Mutations in a nanobody against a DUF433 protein

The target was a DUF433 domain-containing protein from Cyanophyceae.

Target sequence: MKRDSNMARLSDRTADACIAGTRIPVWVLVNARSNLGISESQLLYDYPTLTAIDLANAWIYAQVNPEEIATAIQENEAD

Starting nanobody, numbered sequentially along its chain: QLQLVESGGGLVQAGGSLRLSCTASGFTRTMGWFRQGPGKEREFVASIRWRSGSTYYADSVKGRFTISRDNAKNTLYLQMNSLKSEDTAVYYCAASRLSLRTYIDYSYFYAYWGKGTRVTVSS

Predicted structure:
């Protein structure tokens, strides 16, 4: 699977990788699932523009780019 | 799922004060206030990260507005002082299950919204 097929970069605040066609950064999704205990079902409910395929692509992107995602989480998660 | 109910809006003279309240029906990680004035786009006012209590304000309200919370009542507040005519708007309570920081003023990441409470500031 190609790493960037469903990814874009946000240009209005940061250069964070996001799901193409949405403005949801991959690090937000990874943080929600891994650190905040928010289920995939809850993410899909809360953000109706996301699909299960979008989430799968986000997880693959995070596996390929672990330092980028970890850094983004660290810089944004201080609560 | 999660429901937000605002109250406290009304008519107030310029220079006056008003306190808005928003009661949430469940747990959130970030809550905030947005407003939409006549003929304007909806804009960020203030937000609070629920666990830490960290607060964020739009430049136009810094020093005049204070956001706060009461965990026991699951209630968000906005104390508005030194009100100006440009503060006239419908004020909306918003909430996210995400802990927001860089995106705390980005309305798209707030999944839950109240119906709004009207604030009118007369001269």
């Amino acid at each position: 699977m190609k790493r960037d097929s469903n990814m874009a970069r946000l240009s209005d605040r940061t250069a964070d990788a996001c799901i193409a066609g949405t403005r949801i950064p991959v690090w937000v999704l990874v943080n929600a699932r891994s650190n905040l205990g928010i289920s995939e079902s809850q993410l899909l409910y809360d953000y109706p523009t996301l699909t299960a395929i979008d989430l799968a692509n986000a997880w693959i992107y995070a596996q390929v780019n672990p330092e980028e995602i970890a850094t983004a989480i660290q810089e944004n998660e201080a609560d | 799922q999660l429901q937000l109910v605002e109250s406290g809006g009304g008519l107030v003279q310029a220079g006056g004060s008003l306190r808005l309240s928003c009661t949430a029906s469940g747990f959130t990680r970030t809550m905030g206030w947005f407003r939409q004035g006549p003929g304007k786009e909806r804009e960020f006012v203030a937000s609070i990260r629920w666990r830490s209590g960290s607060t964020y304000y739009a430049d136009s309200v810094k020093g005049r507005f204070t956001i706060s919370r009461d965990n026991a009542k699951n209630t968000l507040y906005l104390q508005m002082n030194s009100l100006k005519s440009e503060d006239t708007a419908v004020y909306y309570c918003a909430a996210s299950r995400l802990s927001l920081r860089t995106y705390i003023d980005y309305s798209y990441f707030y999944a839950y919204w109240g119906k709004g409470t009207r604030v009118t500031v007369s001269s």

However plausible they seem, all structures and binding effects here were computed, not measured.

Step 1 put glutamate in place of the binder's Ser52 and serine in place of Arg97, and the design ranked far higher. Position 52 lost its hydrogen bond to target Asp79, and position 97 traded a salt bridge with target Asp46 for a hydrogen bond. Elsewhere, binder Arg29 and Ser99 gained contacts with target Leu36, and binder Arg101 bonded to the backbone of target Ala78. These gains may have mattered, since the local losses did not explain the result. This design became the parent, the best so far and the basis for further mutations.

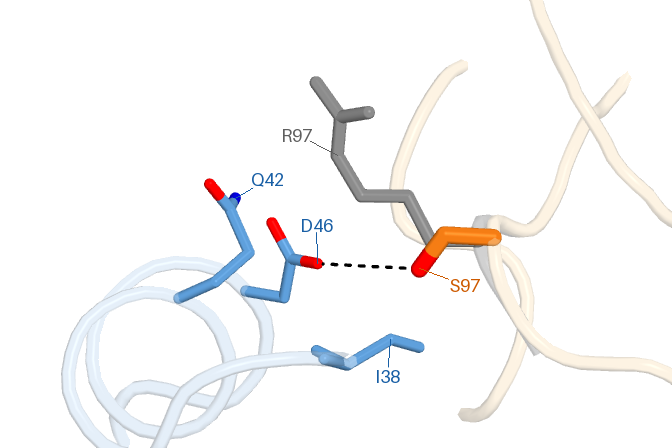
Serine (orange) in place of Arg97 (gray), with target Ile38, Gln42 and Asp46 in blue. Each close-up shows one of several predicted models, with close polar atoms joined by dashes; only those that persist from model to model count as bonds in the text.

Step 2, glutamate in place of Tyr106 and alanine in place of Tyr108, was predicted to be deleterious. Glu106 formed salt bridges with target Arg13 and Arg23. However, Tyr108 had lain against target Ile24 and Tyr47 and bonded to target Thr49, whereas alanine only grazed Tyr47. The new charge pairs apparently could not make up for the missing ring, and the parent was kept.

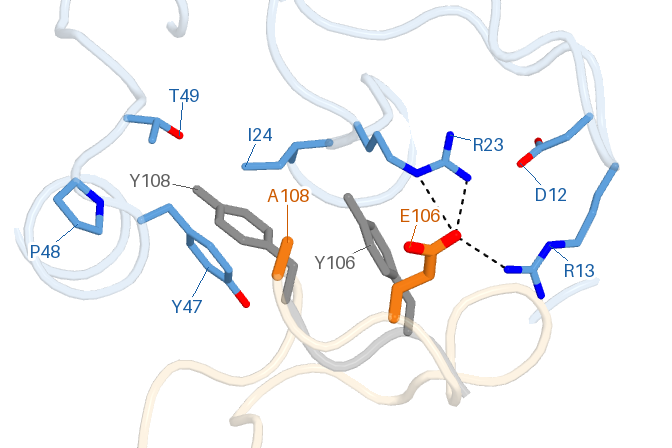
Glutamate in place of Tyr106 and alanine in place of Tyr108, near target Arg13, Arg23, Ile24 and Tyr47.

In step 3, leucine in place of Arg29 and isoleucine in place of Leu98 made binding far less likely, by the model. In the parent, Arg29 had donated a hydrogen bond to the backbone of target Leu36, which a leucine side chain cannot do, and Leu98 had rested on target Tyr47. The variant could not be placed reliably on the target and was dropped.

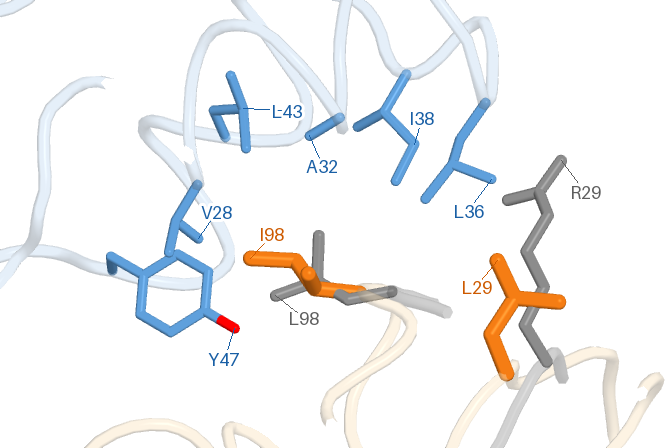
Leucine in place of Arg29 and isoleucine in place of Leu98, near target Val28, Leu36 and Tyr47.

Step 4 put lysine in place of Ser99 and histidine in place of Ala111, and predicted affinity was much lower. Lys99 paired with target Glu77 but gave up serine's contact with target Leu36. His111 bonded to target Tyr47, while the backbone of binder Phe109 lost its bond to that residue. The larger side chains may have displaced more useful contacts, and neither was retained.

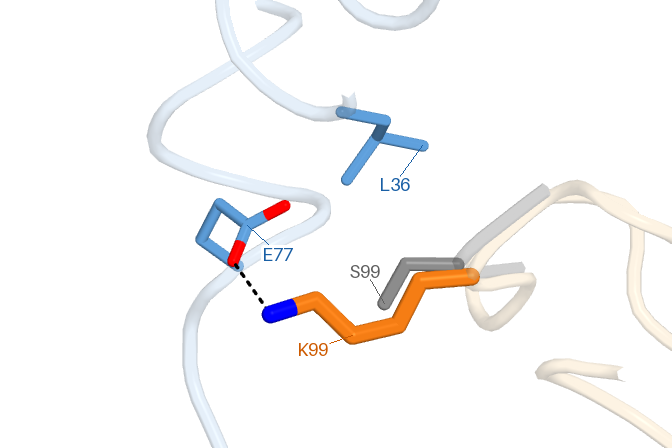
Lysine in place of Ser99, with target Leu36 and Glu77.

Arginine in place of Tyr103 and leucine in place of Tyr108, in step 5, were expected to hurt greatly. Tyr103 had bonded to target Asp16 while its ring lay against target Pro25 and Trp27. Arginine could in principle pair with the aspartate but would probably fit that nonpolar surface poorly. No dependable model of the complex emerged to check this, and the parent stood.

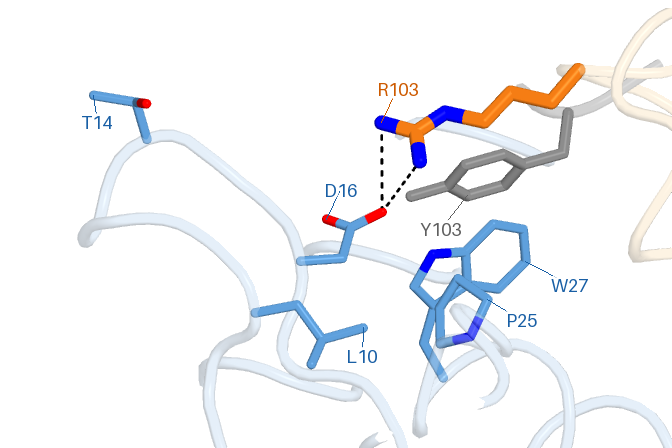
Arginine in place of Tyr103, with target Asp16, Pro25 and Trp27.

Step 6, phenylalanine in place of Arg29 and lysine in place of Arg49, ranked far lower and was set aside. Arg49 had only skimmed target Asn76, Glu77 and Asp79, and lysine preserved its charge. Losing Arg29's bond to target Leu36 therefore seemed the likelier cause, although the binder's position was too uncertain to tell.

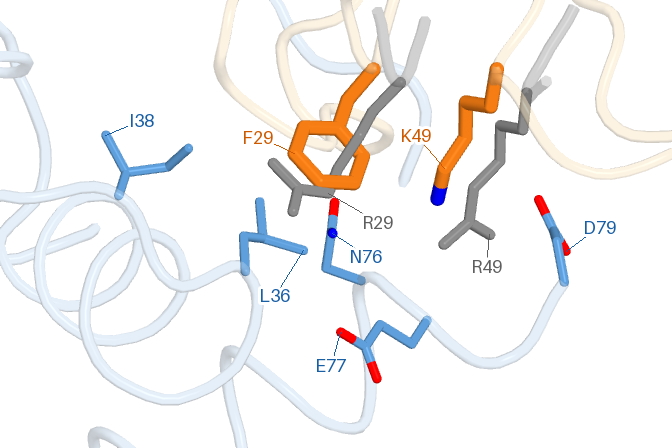
Phenylalanine in place of Arg29 and lysine in place of Arg49, near target Leu36, Asn76, Glu77 and Asp79.

With glutamine in place of Tyr106 and leucine in place of Tyr108, step 7 had lower predicted affinity. Position 106 made little contact before or after. Leu108 lay against target Arg23 and Ile24 but lacked tyrosine's contacts with target Tyr47 and Thr49, suggesting that nonpolar bulk alone was not enough. The parent remained.

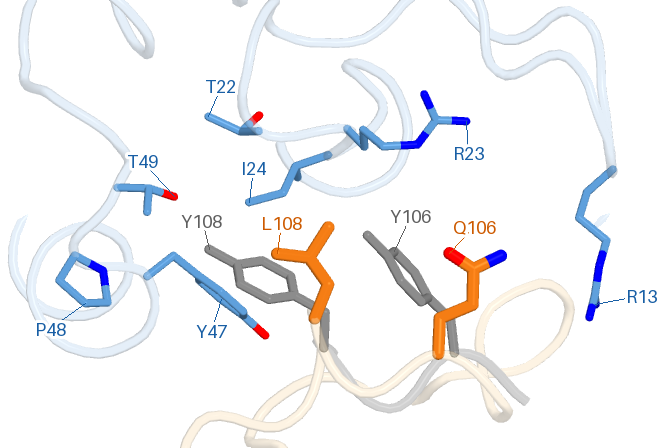
Glutamine in place of Tyr106 and leucine in place of Tyr108, near target Arg13, Arg23, Ile24 and Thr49.

Step 8 put leucine in place of Arg29 and tyrosine in place of Arg49, a pair predicted to be strongly deleterious. The model found no convincing arrangement, and the pair was discarded. As in steps 3 and 6, a nonpolar residue had replaced the arginine that bonded to target Leu36, though never as the only mutation.

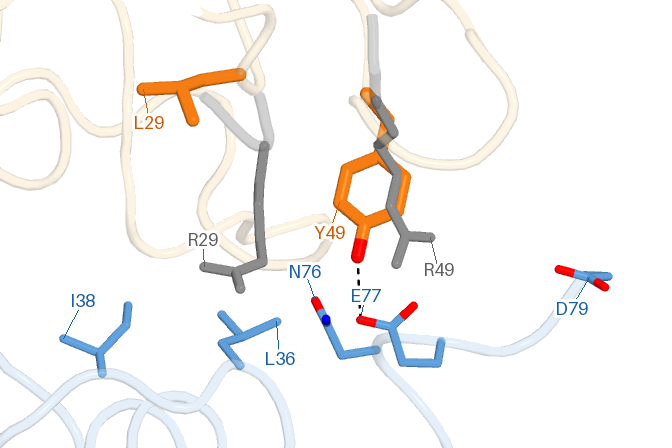
Leucine in place of Arg29 and tyrosine in place of Arg49, near target Leu36, Asn76 and Asp79.

In step 9, serine in place of Glu52 and leucine in place of Phe109 were expected to help. The restored serine bonded to target Asp79 again, where the like-charged glutamate had made no lasting contact. Leu109 gave up the ring's contacts with target Pro25 and Val28 but still met target Ile24 and kept the backbone bond to target Tyr47. Binder Leu98 now reached target Val28, perhaps using the freed room, and binder Tyr106 engaged target Asp12 and Arg13. This became the parent.

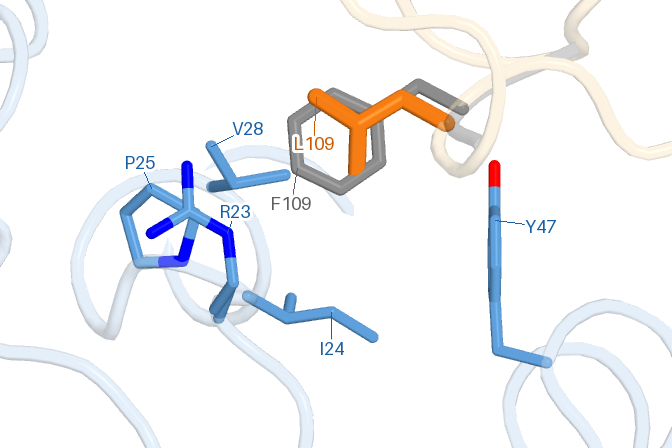
Leucine in place of Phe109, with target Ile24, Pro25, Val28 and Tyr47.

Step 10 put histidine in place of Arg49 and arginine in place of Ser97, and the design was more likely to bind, by the model. Arg49 had by then bonded to target Asn76 and Asp79, whereas histidine made no stable contact. The restored Arg97 lay along target Gln42 and turned a hydrogen bond with target Asp46 into a salt bridge, which may have outweighed that loss in this setting. Both mutations passed into the new parent.

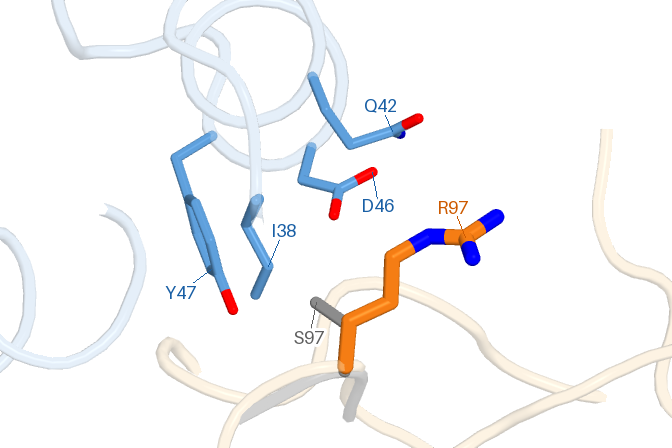
Arginine in place of Ser97, with target Gln42 and Asp46.

Serine in place of Arg29 and phenylalanine in place of Tyr108 ranked lower in step 11. The short serine scarcely reached target Leu36. Tyr108 had bonded to the backbone of target Arg23 and touched target Ile24, but phenylalanine, lacking the hydroxyl, merely rested on Arg23. Either lost hydrogen bond could have been responsible, and the parent was kept.

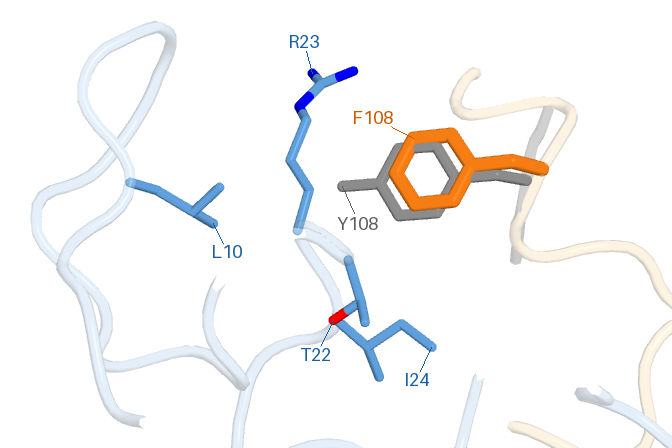
Phenylalanine in place of Tyr108, with target Arg23 and Ile24.

Step 12 put isoleucine in place of Arg97 and glycine in place of Tyr103, and predicted affinity was far lower. Ile97 touched target Ile38 and Gln42 but could not pair with target Asp46. Glycine removed a side chain that had covered target Leu10, Thr14, Pro25 and Trp27 and bonded to Thr14 and Asp16. So broad a loss probably weighed heavily, and the variant was dropped.

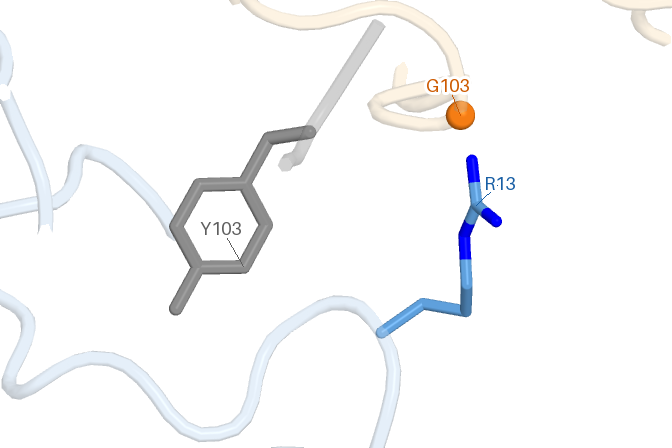
Glycine in place of Tyr103, with the old binder laid onto the new pose near target Arg13.

In step 13, tryptophan in place of Leu98 and leucine in place of Arg101 were expected to hurt badly. Leu98 had fitted against target Val28 and Tyr47, and Arg101 had held target Asn76 and Ala78. Tryptophan may have been too bulky, and leucine could not supply arginine's side-chain hydrogen bond, but no trustworthy structure was available to show either effect. The parent stood.

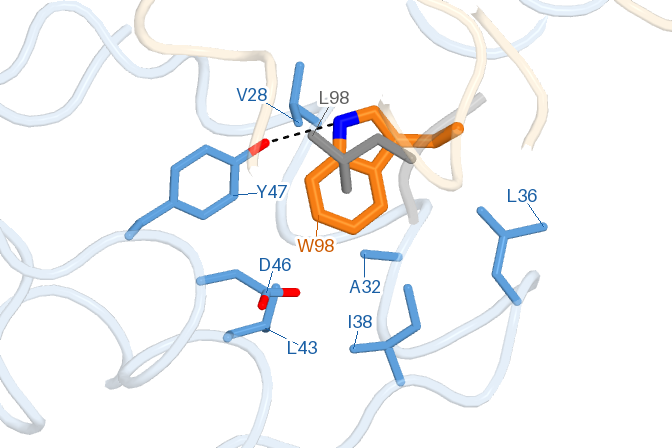
Tryptophan in place of Leu98, with target Val28, Ala32 and Tyr47.

Step 14, leucine in place of Arg97 and serine in place of Thr102, ranked lower and was not kept. Ser102 preserved the backbone bonds to target Arg13 and Asn76 and added a bond to the latter. Leu97 touched target Ile38 and Gln42 without the salt bridge to target Asp46, making it the likelier source of the decline.

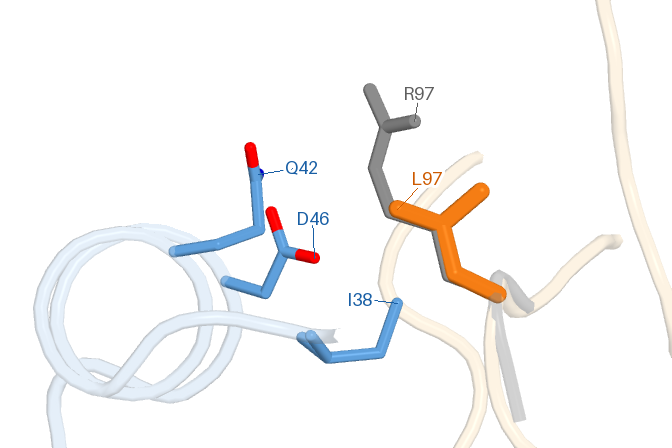
Leucine in place of Arg97, with target Ile38, Gln42 and Asp46.

Step 15 put aspartate in place of Ser96 and phenylalanine in place of Tyr112, and by the model binding was much less likely. Asp96 kept the hydrogen bond to target Tyr47, though its charge may have been unwelcome near target Asp46. Phe112 still lay on that aspartate but lost tyrosine's hydrogen bonds to it and to target Gln42. The parent was unchanged.

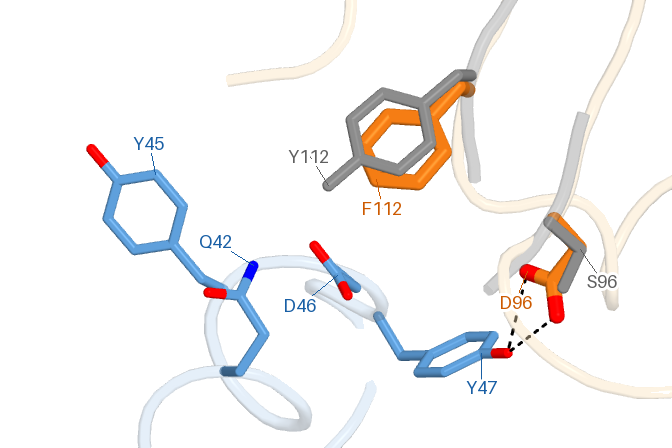
Aspartate in place of Ser96 and phenylalanine in place of Tyr112, near target Gln42, Asp46 and Tyr47.

Histidine in place of Leu100 and arginine in place of Tyr112, in step 16, were predicted to be highly deleterious. Position 100 made only glancing contact either way. Arg112 formed a salt bridge with target Asp46 but lost the bond to target Gln42, while binder Leu98 and Ser99 came off target Val28 and Leu36, respectively. A charge pair again seemed a poor trade for fit, and the variant was set aside.

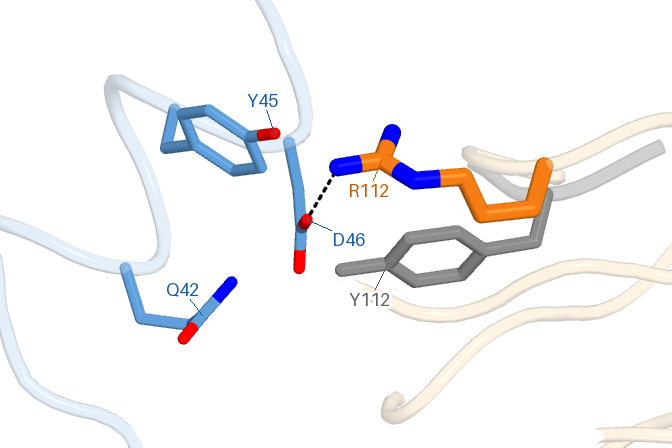
Arginine in place of Tyr112, with target Gln42, Tyr45 and Asp46.

Step 17 put arginine in place of Tyr108 and histidine in place of Leu109, and the design ranked far lower. Both old side chains had rested on target Ile24, a nonpolar surface that probably suited the more polar replacements badly. Their contacts could not be modelled reliably, and the parent remained.

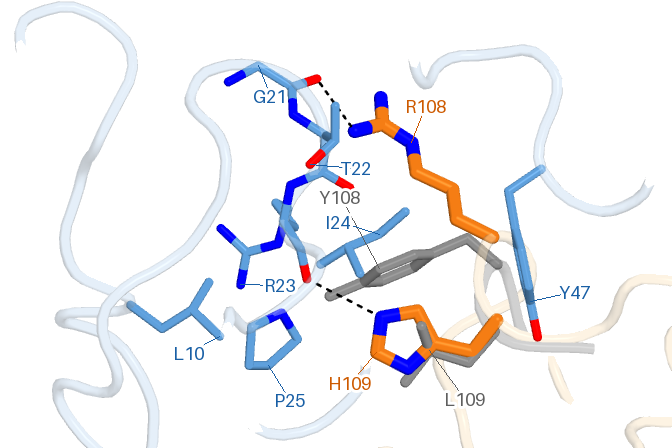
Arginine in place of Tyr108 and histidine in place of Leu109, near target Arg23, Ile24 and Tyr47.

In step 18, aspartate in place of both Ser99 and Leu109 gave much lower predicted affinity. Ser99 had touched target Leu36 and bonded to target Glu77, which would tend to repel an aspartate, and Leu109 had covered target Ile24, where burying a charge would be costly. With no credible placement of the binder, both explanations remained inferences. Neither mutation was kept.

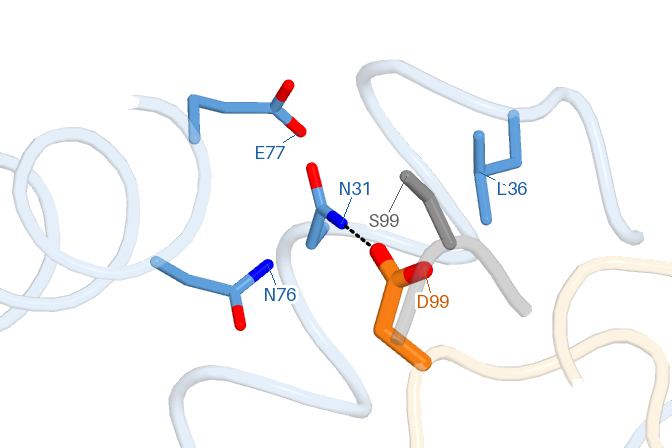
Aspartate in place of Ser99, with target Leu36, Asn76 and Glu77.

The best design overall came from step 10: QLQLVESGGGLVQAGGSLRLSCTASGFTRTMGWFRQGPGKEREFVASIHWRSGSTYYADSVKGRFTISRDNAKNTLYLQMNSLKSEDTAVYYCAASRLSLRTYIDYSYLYAYWGKGTRVTVSS

It ranked far higher than the start, and its interface was predicted with confidence. It differed only by histidine in place of Arg49 and leucine in place of Phe109, because both mutations of step 1 had been reversed. Since mutations came in pairs, the effect of any single one remained uncertain.

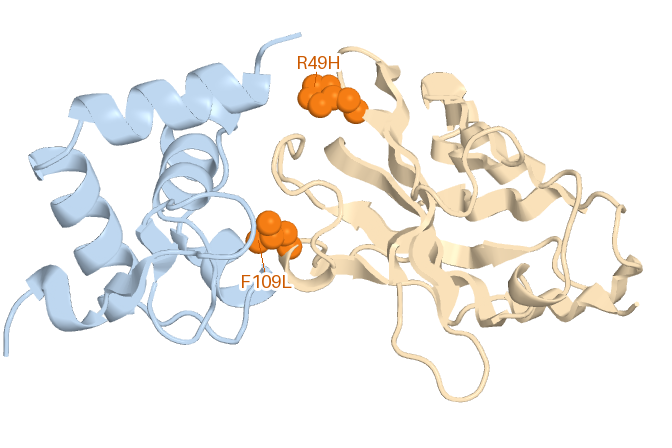
The final complex, with the target pale blue, the binder pale orange and side chains that differ from the start as orange spheres.

Against this target, the predictions favored an interface carried mainly by binder positions 96 to 112. They favored tyrosines that supplied both a ring and a hydrogen bond: Tyr103 at target Asp16, Pro25 and Trp27, Tyr108 at target Arg23 and Ile24, and Tyr112 at target Gln42 and Asp46. Leucines at binder positions 98 and 109 suited target Val28 and Ile24. Position 97 did best with a polar partner for target Asp46, either arginine or serine. Binder Arg29 and the small Ser99 held target Leu36, and the serine's contact there was missing from every rejected variant that could be placed. Binder position 49 needed no steady contact, and serine at 52 offered a hydrogen bond to target Asp79.

The predictions disfavored designs that replaced Arg29, stripped those tyrosines of ring or hydroxyl, altered the shape of Leu98, or put charge at position 99 or a polar side chain at 109. They also disfavored new salt bridges that came at the expense of existing packing and hydrogen bonds around target Leu36 and Tyr47.